# Side-chain substitutions in a minibinder against a plasmid maintenance system killer protein

The target was a bacterial plasmid maintenance system killer protein, and the sequence used may represent one domain of it.

Target sequence: MEIISYGNKETEIFDIDGKIGTKCKWSQVEKIARRKLDILIYGQTIEDFKIPPNNKFKWLKENLAGFASIRINDQWRIIFKINKNNQLEEVEITDYH

Starting minibinder, 91 residues: MIIDVEIIVKIPDILALSDDLKFEDGKLVEVDENGNVAFLNDSPMELAPPVLFANRSQTGEDYKREEVLSVEIEGDTITLRMQAEPRKRRR

Folding the sequences together gives this model.
Amino acid sequence: MEIISYGNKETEIFDIDGKIGTKCKWSQVEKIARRKLDILIYGQTIEDFKIPPNNKFKWLKENLAGFASIRINDQWRIIFKINKNNQLEEVEITDYH
Amino acid sequence: MIIDVEIIVKIPDILALSDDLKFEDGKLVEVDENGNVAFLNDSPMELAPPVLFANRSQTGEDYKREEVLSVEIEGDTITLRMQAEPRKRRR
């Protein structure tokens, strides 16, 4: 699906420019993050985001209601919205906390 | 515009996409940091996404996949044939 907006600058710089920003905290998982982003970009349906099963695709709740997520590792995930045109919005690599 | 595309990649180039991939018995395998194993494909046809990832990484060419026609594995070479539309990839 096409990405039309990002949730933070570090994710935007990484996807658009292929660069790790100076404030980036997830540089140690750069290759895995790239591969997981490409699953979203090359995927055509939500079912494509569930492969491999380690993605642990889910819809988020409460303060992140409307976001979906796929896992990078135990610390990092990609969160995003899917609009009515099957485009990705507010794509962000973020900590689980 | 939808065109016929043939993409040829080497298995080592797919495994170089990230540190958590293995290729065993015709299957691409993800092994996470906890040792959890997940298959990316049940059949060769499902290897189309990792072939596309490897091709974009090496050539900068990007496609919107419309239909996978075939995926053939011979030695360490994977050949993807698909109908696809070329698209501009981000830098």

The site on the target centred on a helical stretch carrying Lys31, Ile32, Arg34, Arg35, Lys36, Asp38 and Tyr42. It extended to Gln44, Asp48, the segment from Ile51 to Asn54, and a patch around Arg71 and Asp74.

All structures and outcomes were computed, and none was confirmed by experiment. Each round applied one or two mutations to the best design so far, called the template, which was retained unless a variant surpassed it. Mutated positions always belong to the binder.

## Round 1: arginine 65 to isoleucine

The arginine 65 to isoleucine variant had a much higher predicted affinity than the starting template. On this strand, arginine had made only a backbone hydrogen bond to target Gln44. Isoleucine kept that bond and also packed against target Tyr42, suggesting that a compact nonpolar side chain suited the aromatic ring. Elsewhere, binder Ala16 and Asp19 gained contacts with target Lys31. The variant became the template.

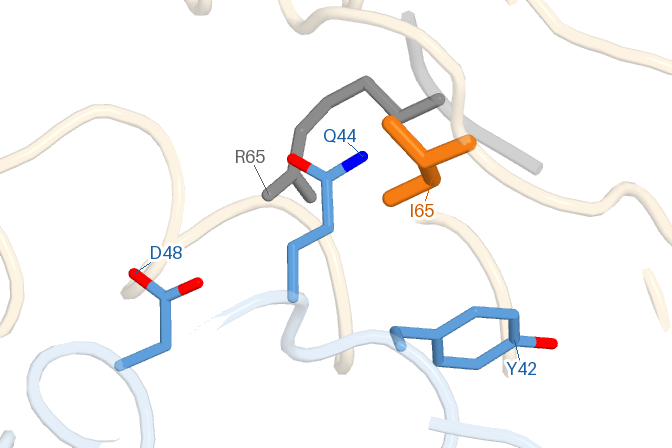
Arginine 65 to isoleucine, with the old side chain in gray, the new one in orange, and target Tyr42, Gln44 and Asp48 in blue. Only one of the repeated predictions is pictured each time, with dashes for its possible hydrogen bonds; some don't hold up in repeat predictions, and the text doesn't count them.

## Round 2: aspartate 20 to phenylalanine

With aspartate 20 to phenylalanine applied, predicted binding was greatly reduced. Both loop residues lay against target Ile32, but only aspartate formed a salt bridge with target Arg35. The aromatic ring apparently offered nothing to replace that charge pair.

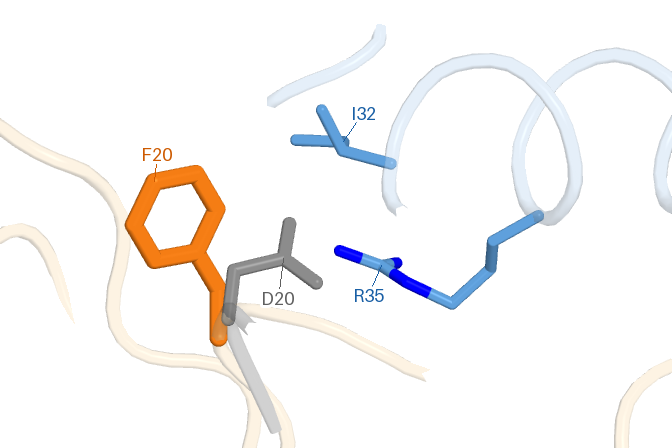
Aspartate 20 to phenylalanine, beside target Ile32 and Arg35.

## Round 3: aspartate 62 to tyrosine

Aspartate 62 to tyrosine was predicted to reduce affinity sharply relative to the template. From its loop, aspartate had both packed against and hydrogen-bonded to target Tyr42, whereas tyrosine only grazed it. A short carboxylate was probably better placed to accept a bond from the target's hydroxyl group.

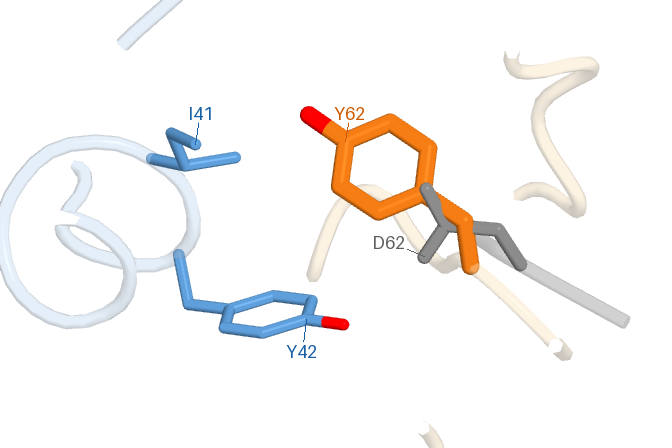
Aspartate 62 to tyrosine, with target Ile41 and Tyr42.

## Round 4: serine 18 to tryptophan and glutamate 30 to aspartate

The modelled affinity conferred by serine 18 to tryptophan and glutamate 30 to aspartate trailed far behind the template's. Tryptophan rested on target Arg35, which the loop serine had scarcely reached. At strand position 30, aspartate still engaged target Pro52 and Asn54 but lost glutamate's salt bridges to target Arg35 and Lys36. Its shorter reach was a plausible cause, although neither mutation was tested alone.

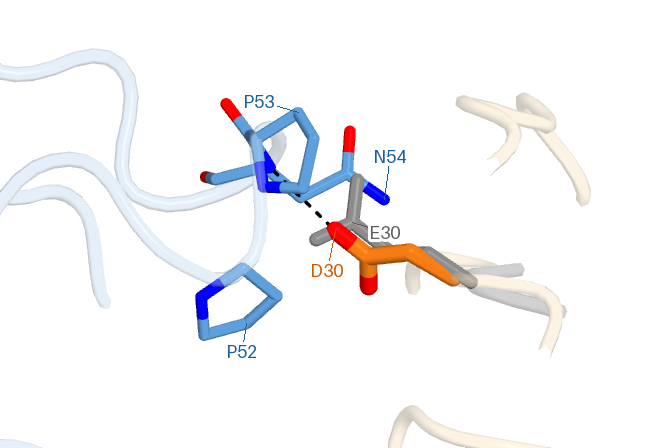
Glutamate 30 to aspartate near target Pro52, Pro53 and Asn54, with the old binder laid onto the new pose.

## Round 5: alanine 16 to tryptophan and aspartate 32 to glutamine

Alanine 16 to tryptophan with aspartate 32 to glutamine was strongly unfavorable for predicted binding. Helix position 16 lost its backbone hydrogen bond to target Lys31. At strand position 32, neutral glutamine lay against target Asn54, giving up aspartate's salt bridge to target Arg71. Either loss could have contributed.

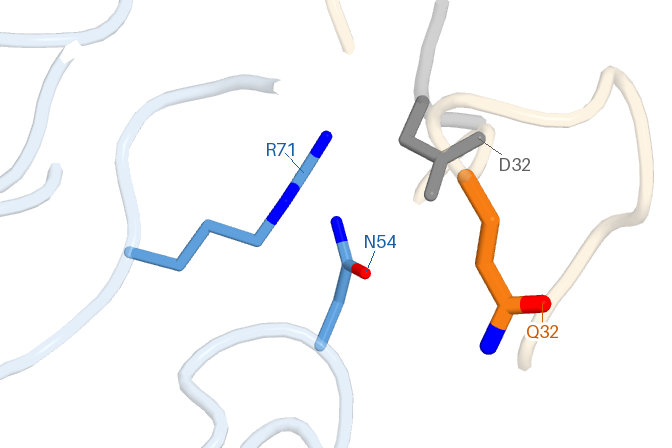
Aspartate 32 to glutamine, with target Asn54 and Arg71.

## Round 6: glutamate 46 to alanine and phenylalanine 53 to arginine

The form carrying glutamate 46 to alanine and phenylalanine 53 to arginine was predicted to perform better than the template. Both positions lay in the binder's second helix. Alanine largely withdrew from target Ile51, while arginine kept phenylalanine's contact with target Arg34 and added a salt bridge to target Asp38. That bridge may have outweighed repulsion between the two arginines, although the gain could be assigned only to the pair of mutations. Both were carried into the new template.

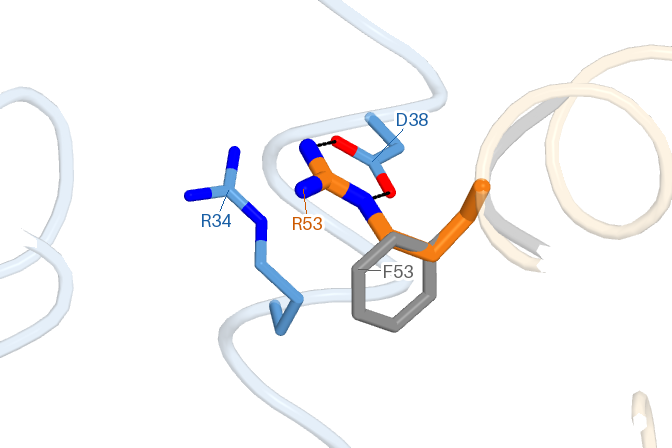
Phenylalanine 53 to arginine, beside target Arg34 and Asp38.

## Round 7: alanine 16 to proline and isoleucine 65 to tyrosine

The variant combining alanine 16 to proline and isoleucine 65 to tyrosine had a lower computed affinity than the template. Proline preserved the backbone bond to target Lys31. Tyrosine kept isoleucine's contacts, adding packing on target Gln44 and a hydrogen bond to the backbone of target Tyr42. These contacts did not explain the decline, although binder Met45 and Glu66 lost their respective holds on target Asp48 and Gln44.

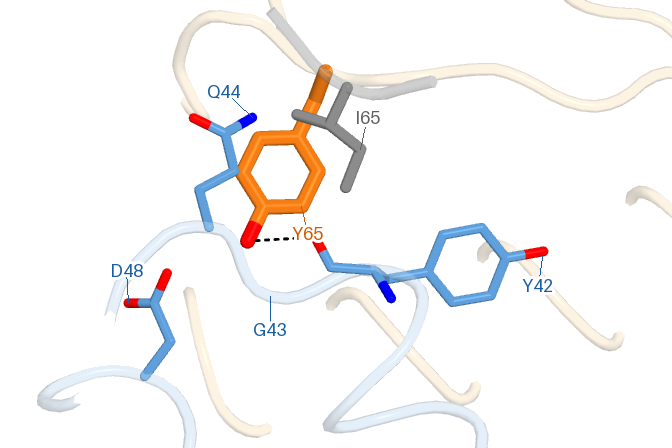
Isoleucine 65 to tyrosine, with target Tyr42, Gly43, Gln44 and Asp48.

## Round 8: phenylalanine 39 to threonine and proline 50 to glutamate

With phenylalanine 39 to threonine and proline 50 to glutamate applied, predicted binding was roughly maintained. Strand position 39 had no lasting contact with the target in either form. In the second helix, glutamate formed a salt bridge to target Arg35 where proline had been unengaged, but without evident benefit. Neither mutation was kept.

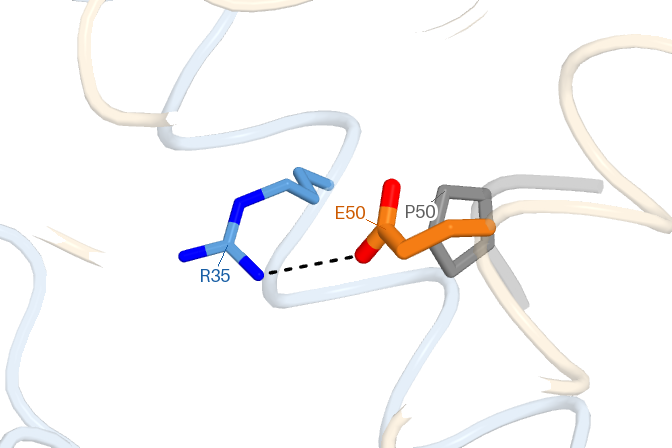
Proline 50 to glutamate in the double mutant, with target Arg35.

## Round 9: valine 29 to leucine and asparagine 55 to tyrosine

Valine 29 to leucine with asparagine 55 to tyrosine was predicted to leave affinity near the template's. Neither strand position 29 nor helix position 55 consistently touched the target before or after, which probably explained the tolerance.

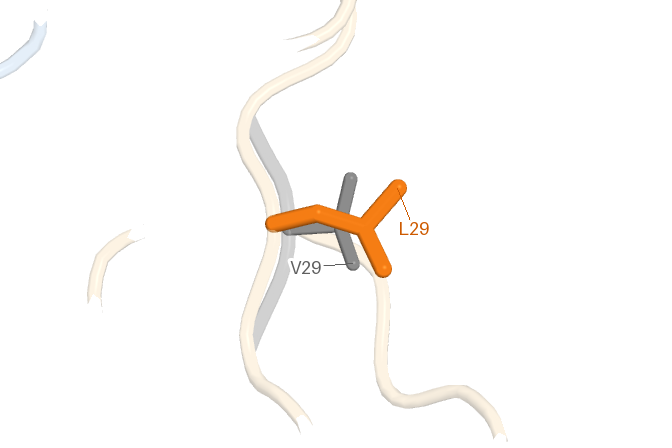
Valine 29 to leucine, with no target residue near enough to be drawn.

## Round 10: leucine 21 to aspartate

The expected affinity conferred by leucine 21 to aspartate fell far below the template's. This strand leucine had packed on target Arg35, whereas aspartate, despite its complementary charge, found no stable partner. Binder Glu30 and Asn34 also lost their hydrogen bonds to target Asn54 and Asp74. The position seemed to call for nonpolar packing against the arginine.

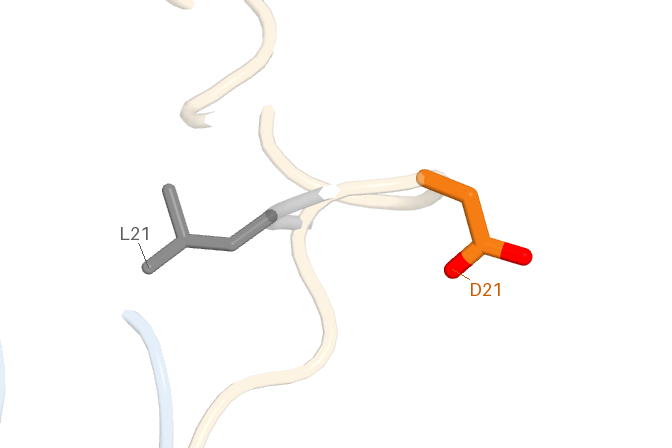
Leucine 21 to aspartate, with the old binder laid onto the new pose and no target residue close enough to be drawn.

## Round 11: proline 50 to glutamate

Proline 50 to glutamate alone was about neutral for predicted binding. The salt bridge to target Arg35 reappeared, perhaps adding little because binder Asp20 and Glu30 already paired with that residue. The match with round 8 implied that threonine at binder position 39 had also mattered little. The template was unchanged.

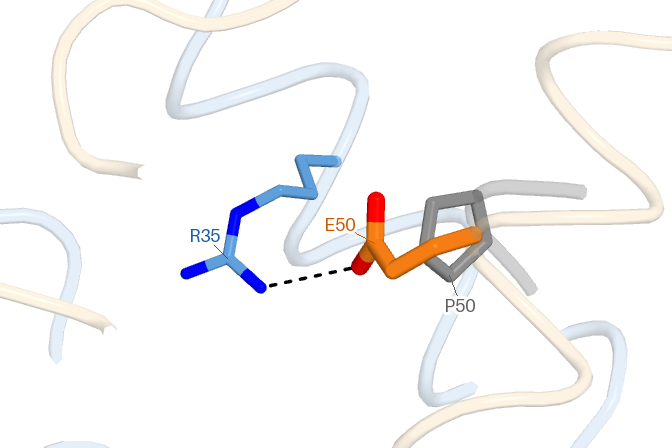
Proline 50 to glutamate as a single mutation, with target Arg35.

## Round 12: asparagine 34 to serine and tyrosine 63 to leucine

The form with asparagine 34 to serine and tyrosine 63 to leucine performed worse than the template in the prediction. Serine retained the loop's hydrogen bond to target Asp74, and strand position 63 remained at the fringe of target Tyr42. The cost may have been indirect, since binder Glu33 lost its salt bridge to target Arg71 and binder Asp62 its packing on target Tyr42.

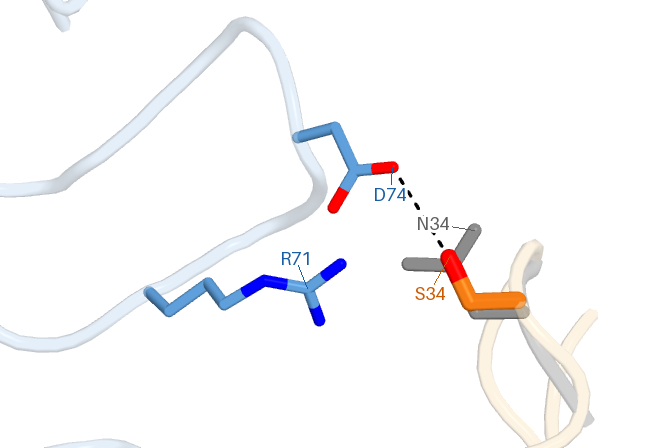
Asparagine 34 to serine, near target Arg71 and Asp74.

## Round 13: leucine 21 to tryptophan and glutamate 30 to lysine

The variant with leucine 21 to tryptophan and glutamate 30 to lysine had a much lower modelled affinity than the template. Tryptophan lost leucine's contact with target Arg35. Lysine touched only target Pro52, forfeiting both salt bridges and the hydrogen bond to target Asn54, and the binder shifted on the site. Repulsion from target Arg35 and Lys36 was a likely factor, but could not be separated from tryptophan's bulk.

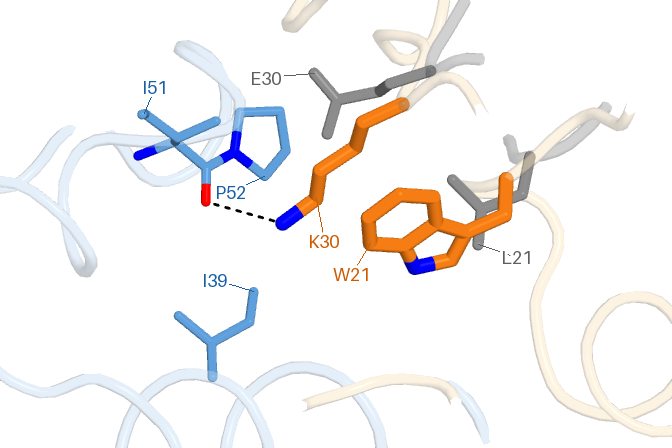
Leucine 21 to tryptophan and glutamate 30 to lysine, with target Ile39, Ile51 and Pro52 and the old binder laid onto the new pose.

## Round 14: methionine 45 to lysine

With methionine 45 to lysine applied, binding was expected to stay about the same. This helix position exchanged packing on target Asp48 for a salt bridge to it. The attraction may have been offset by the cost of stripping water from the charges, and methionine was retained.

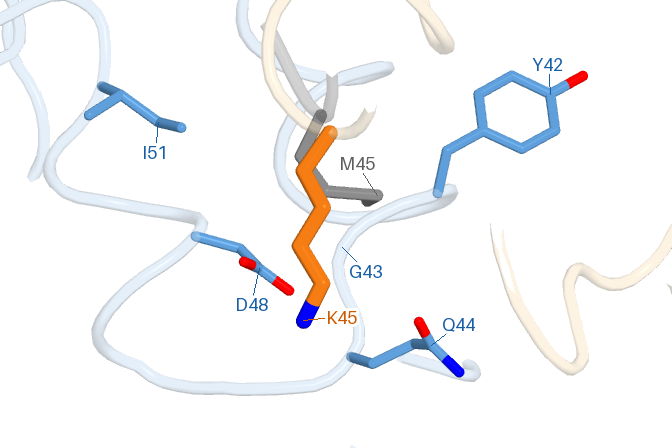
Methionine 45 to lysine, with target Tyr42, Gly43, Gln44, Asp48 and Ile51.

## Round 15: aspartate 20 to glutamine and leucine 21 to tyrosine

Aspartate 20 to glutamine with leucine 21 to tyrosine was predicted to reduce affinity relative to the template. Their packing on target Ile32 and Arg35 survived, but glutamine offered that arginine only a hydrogen bond in place of a salt bridge. Binder Glu30 also lost its bridge to target Lys36. As in round 2, the charge at binder position 20 appeared to matter, though tyrosine may have shared responsibility.

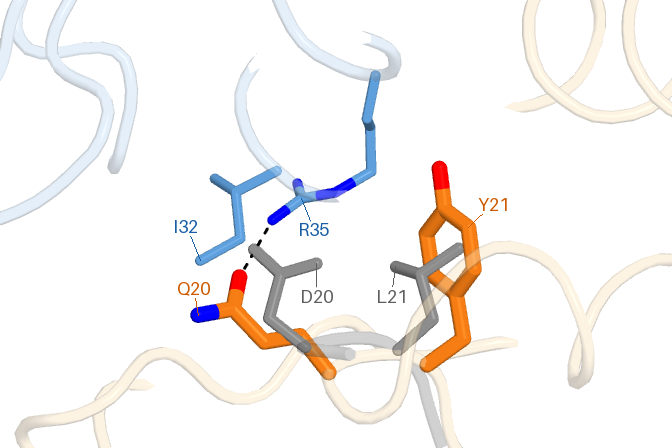
Aspartate 20 to glutamine and leucine 21 to tyrosine, beside target Ile32 and Arg35.

## Round 16: leucine 52 to tyrosine and isoleucine 65 to glutamate

The computed affinity conferred by leucine 52 to tyrosine and isoleucine 65 to glutamate trailed the template's. Helix position 52 still lay against target Tyr42. Glutamate gained a hydrogen bond to target Gln44 but lost isoleucine's packing on target Tyr42. This fitted a preference for nonpolar contact with the ring, although the two effects were not separated.

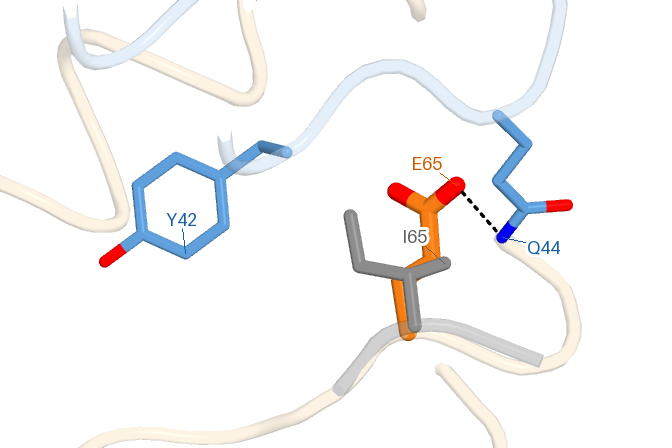
Isoleucine 65 to glutamate, with target Tyr42 and Gln44.

## The resulting design

The best design was the template from round 6, carrying arginine 65 to isoleucine, glutamate 46 to alanine and phenylalanine 53 to arginine. It ranked far above the start, and its interface was predicted with confidence.

Final sequence: MIIDVEIIVKIPDILALSDDLKFEDGKLVEVDENGNVAFLNDSPMALAPPVLRANRSQTGEDYKIEEVLSVEIEGDTITLRMQAEPRKRRR

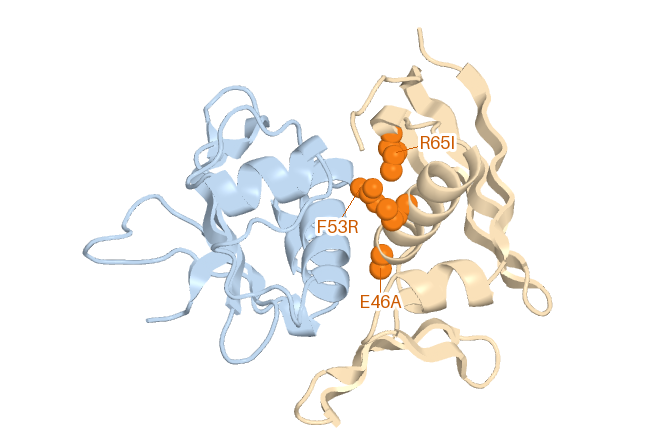
The whole final complex, with the target in pale blue, the binder in pale orange and the side chains that differ from the start as orange spheres.

## What the predictions favored

The predictions favored acidic binder residues opposite the target's basic ones: Asp20 for target Arg35, the longer Glu30 for target Arg35 and Lys36, and Asp32 and Glu33 for target Arg71. Of these, only position 20 was mutated in isolation. Binder Arg53 appeared to suit target Asp38, though it was assessed only together with binder Ala46.

Moderately sized aliphatic side chains were preferred at binder position 21, against target Arg35, and at position 65, against target Tyr42. That tyrosine also favored a short hydrogen-bond acceptor at binder position 62. Binder positions 29, 39, 45, 50 and 55 tolerated the substitutions tried, but new salt bridges from 45 and 50 brought no clear predicted gain.

On this evidence, the binder changes to avoid were aromatic replacement of Asp20 or Asp62 and an acidic residue in place of Leu21. The paired mutations also argued, less firmly, against shortening Glu30 or reversing its charge, neutralizing Asp32, placing large aromatics at position 21, and replacing Ile65 with tyrosine or glutamate.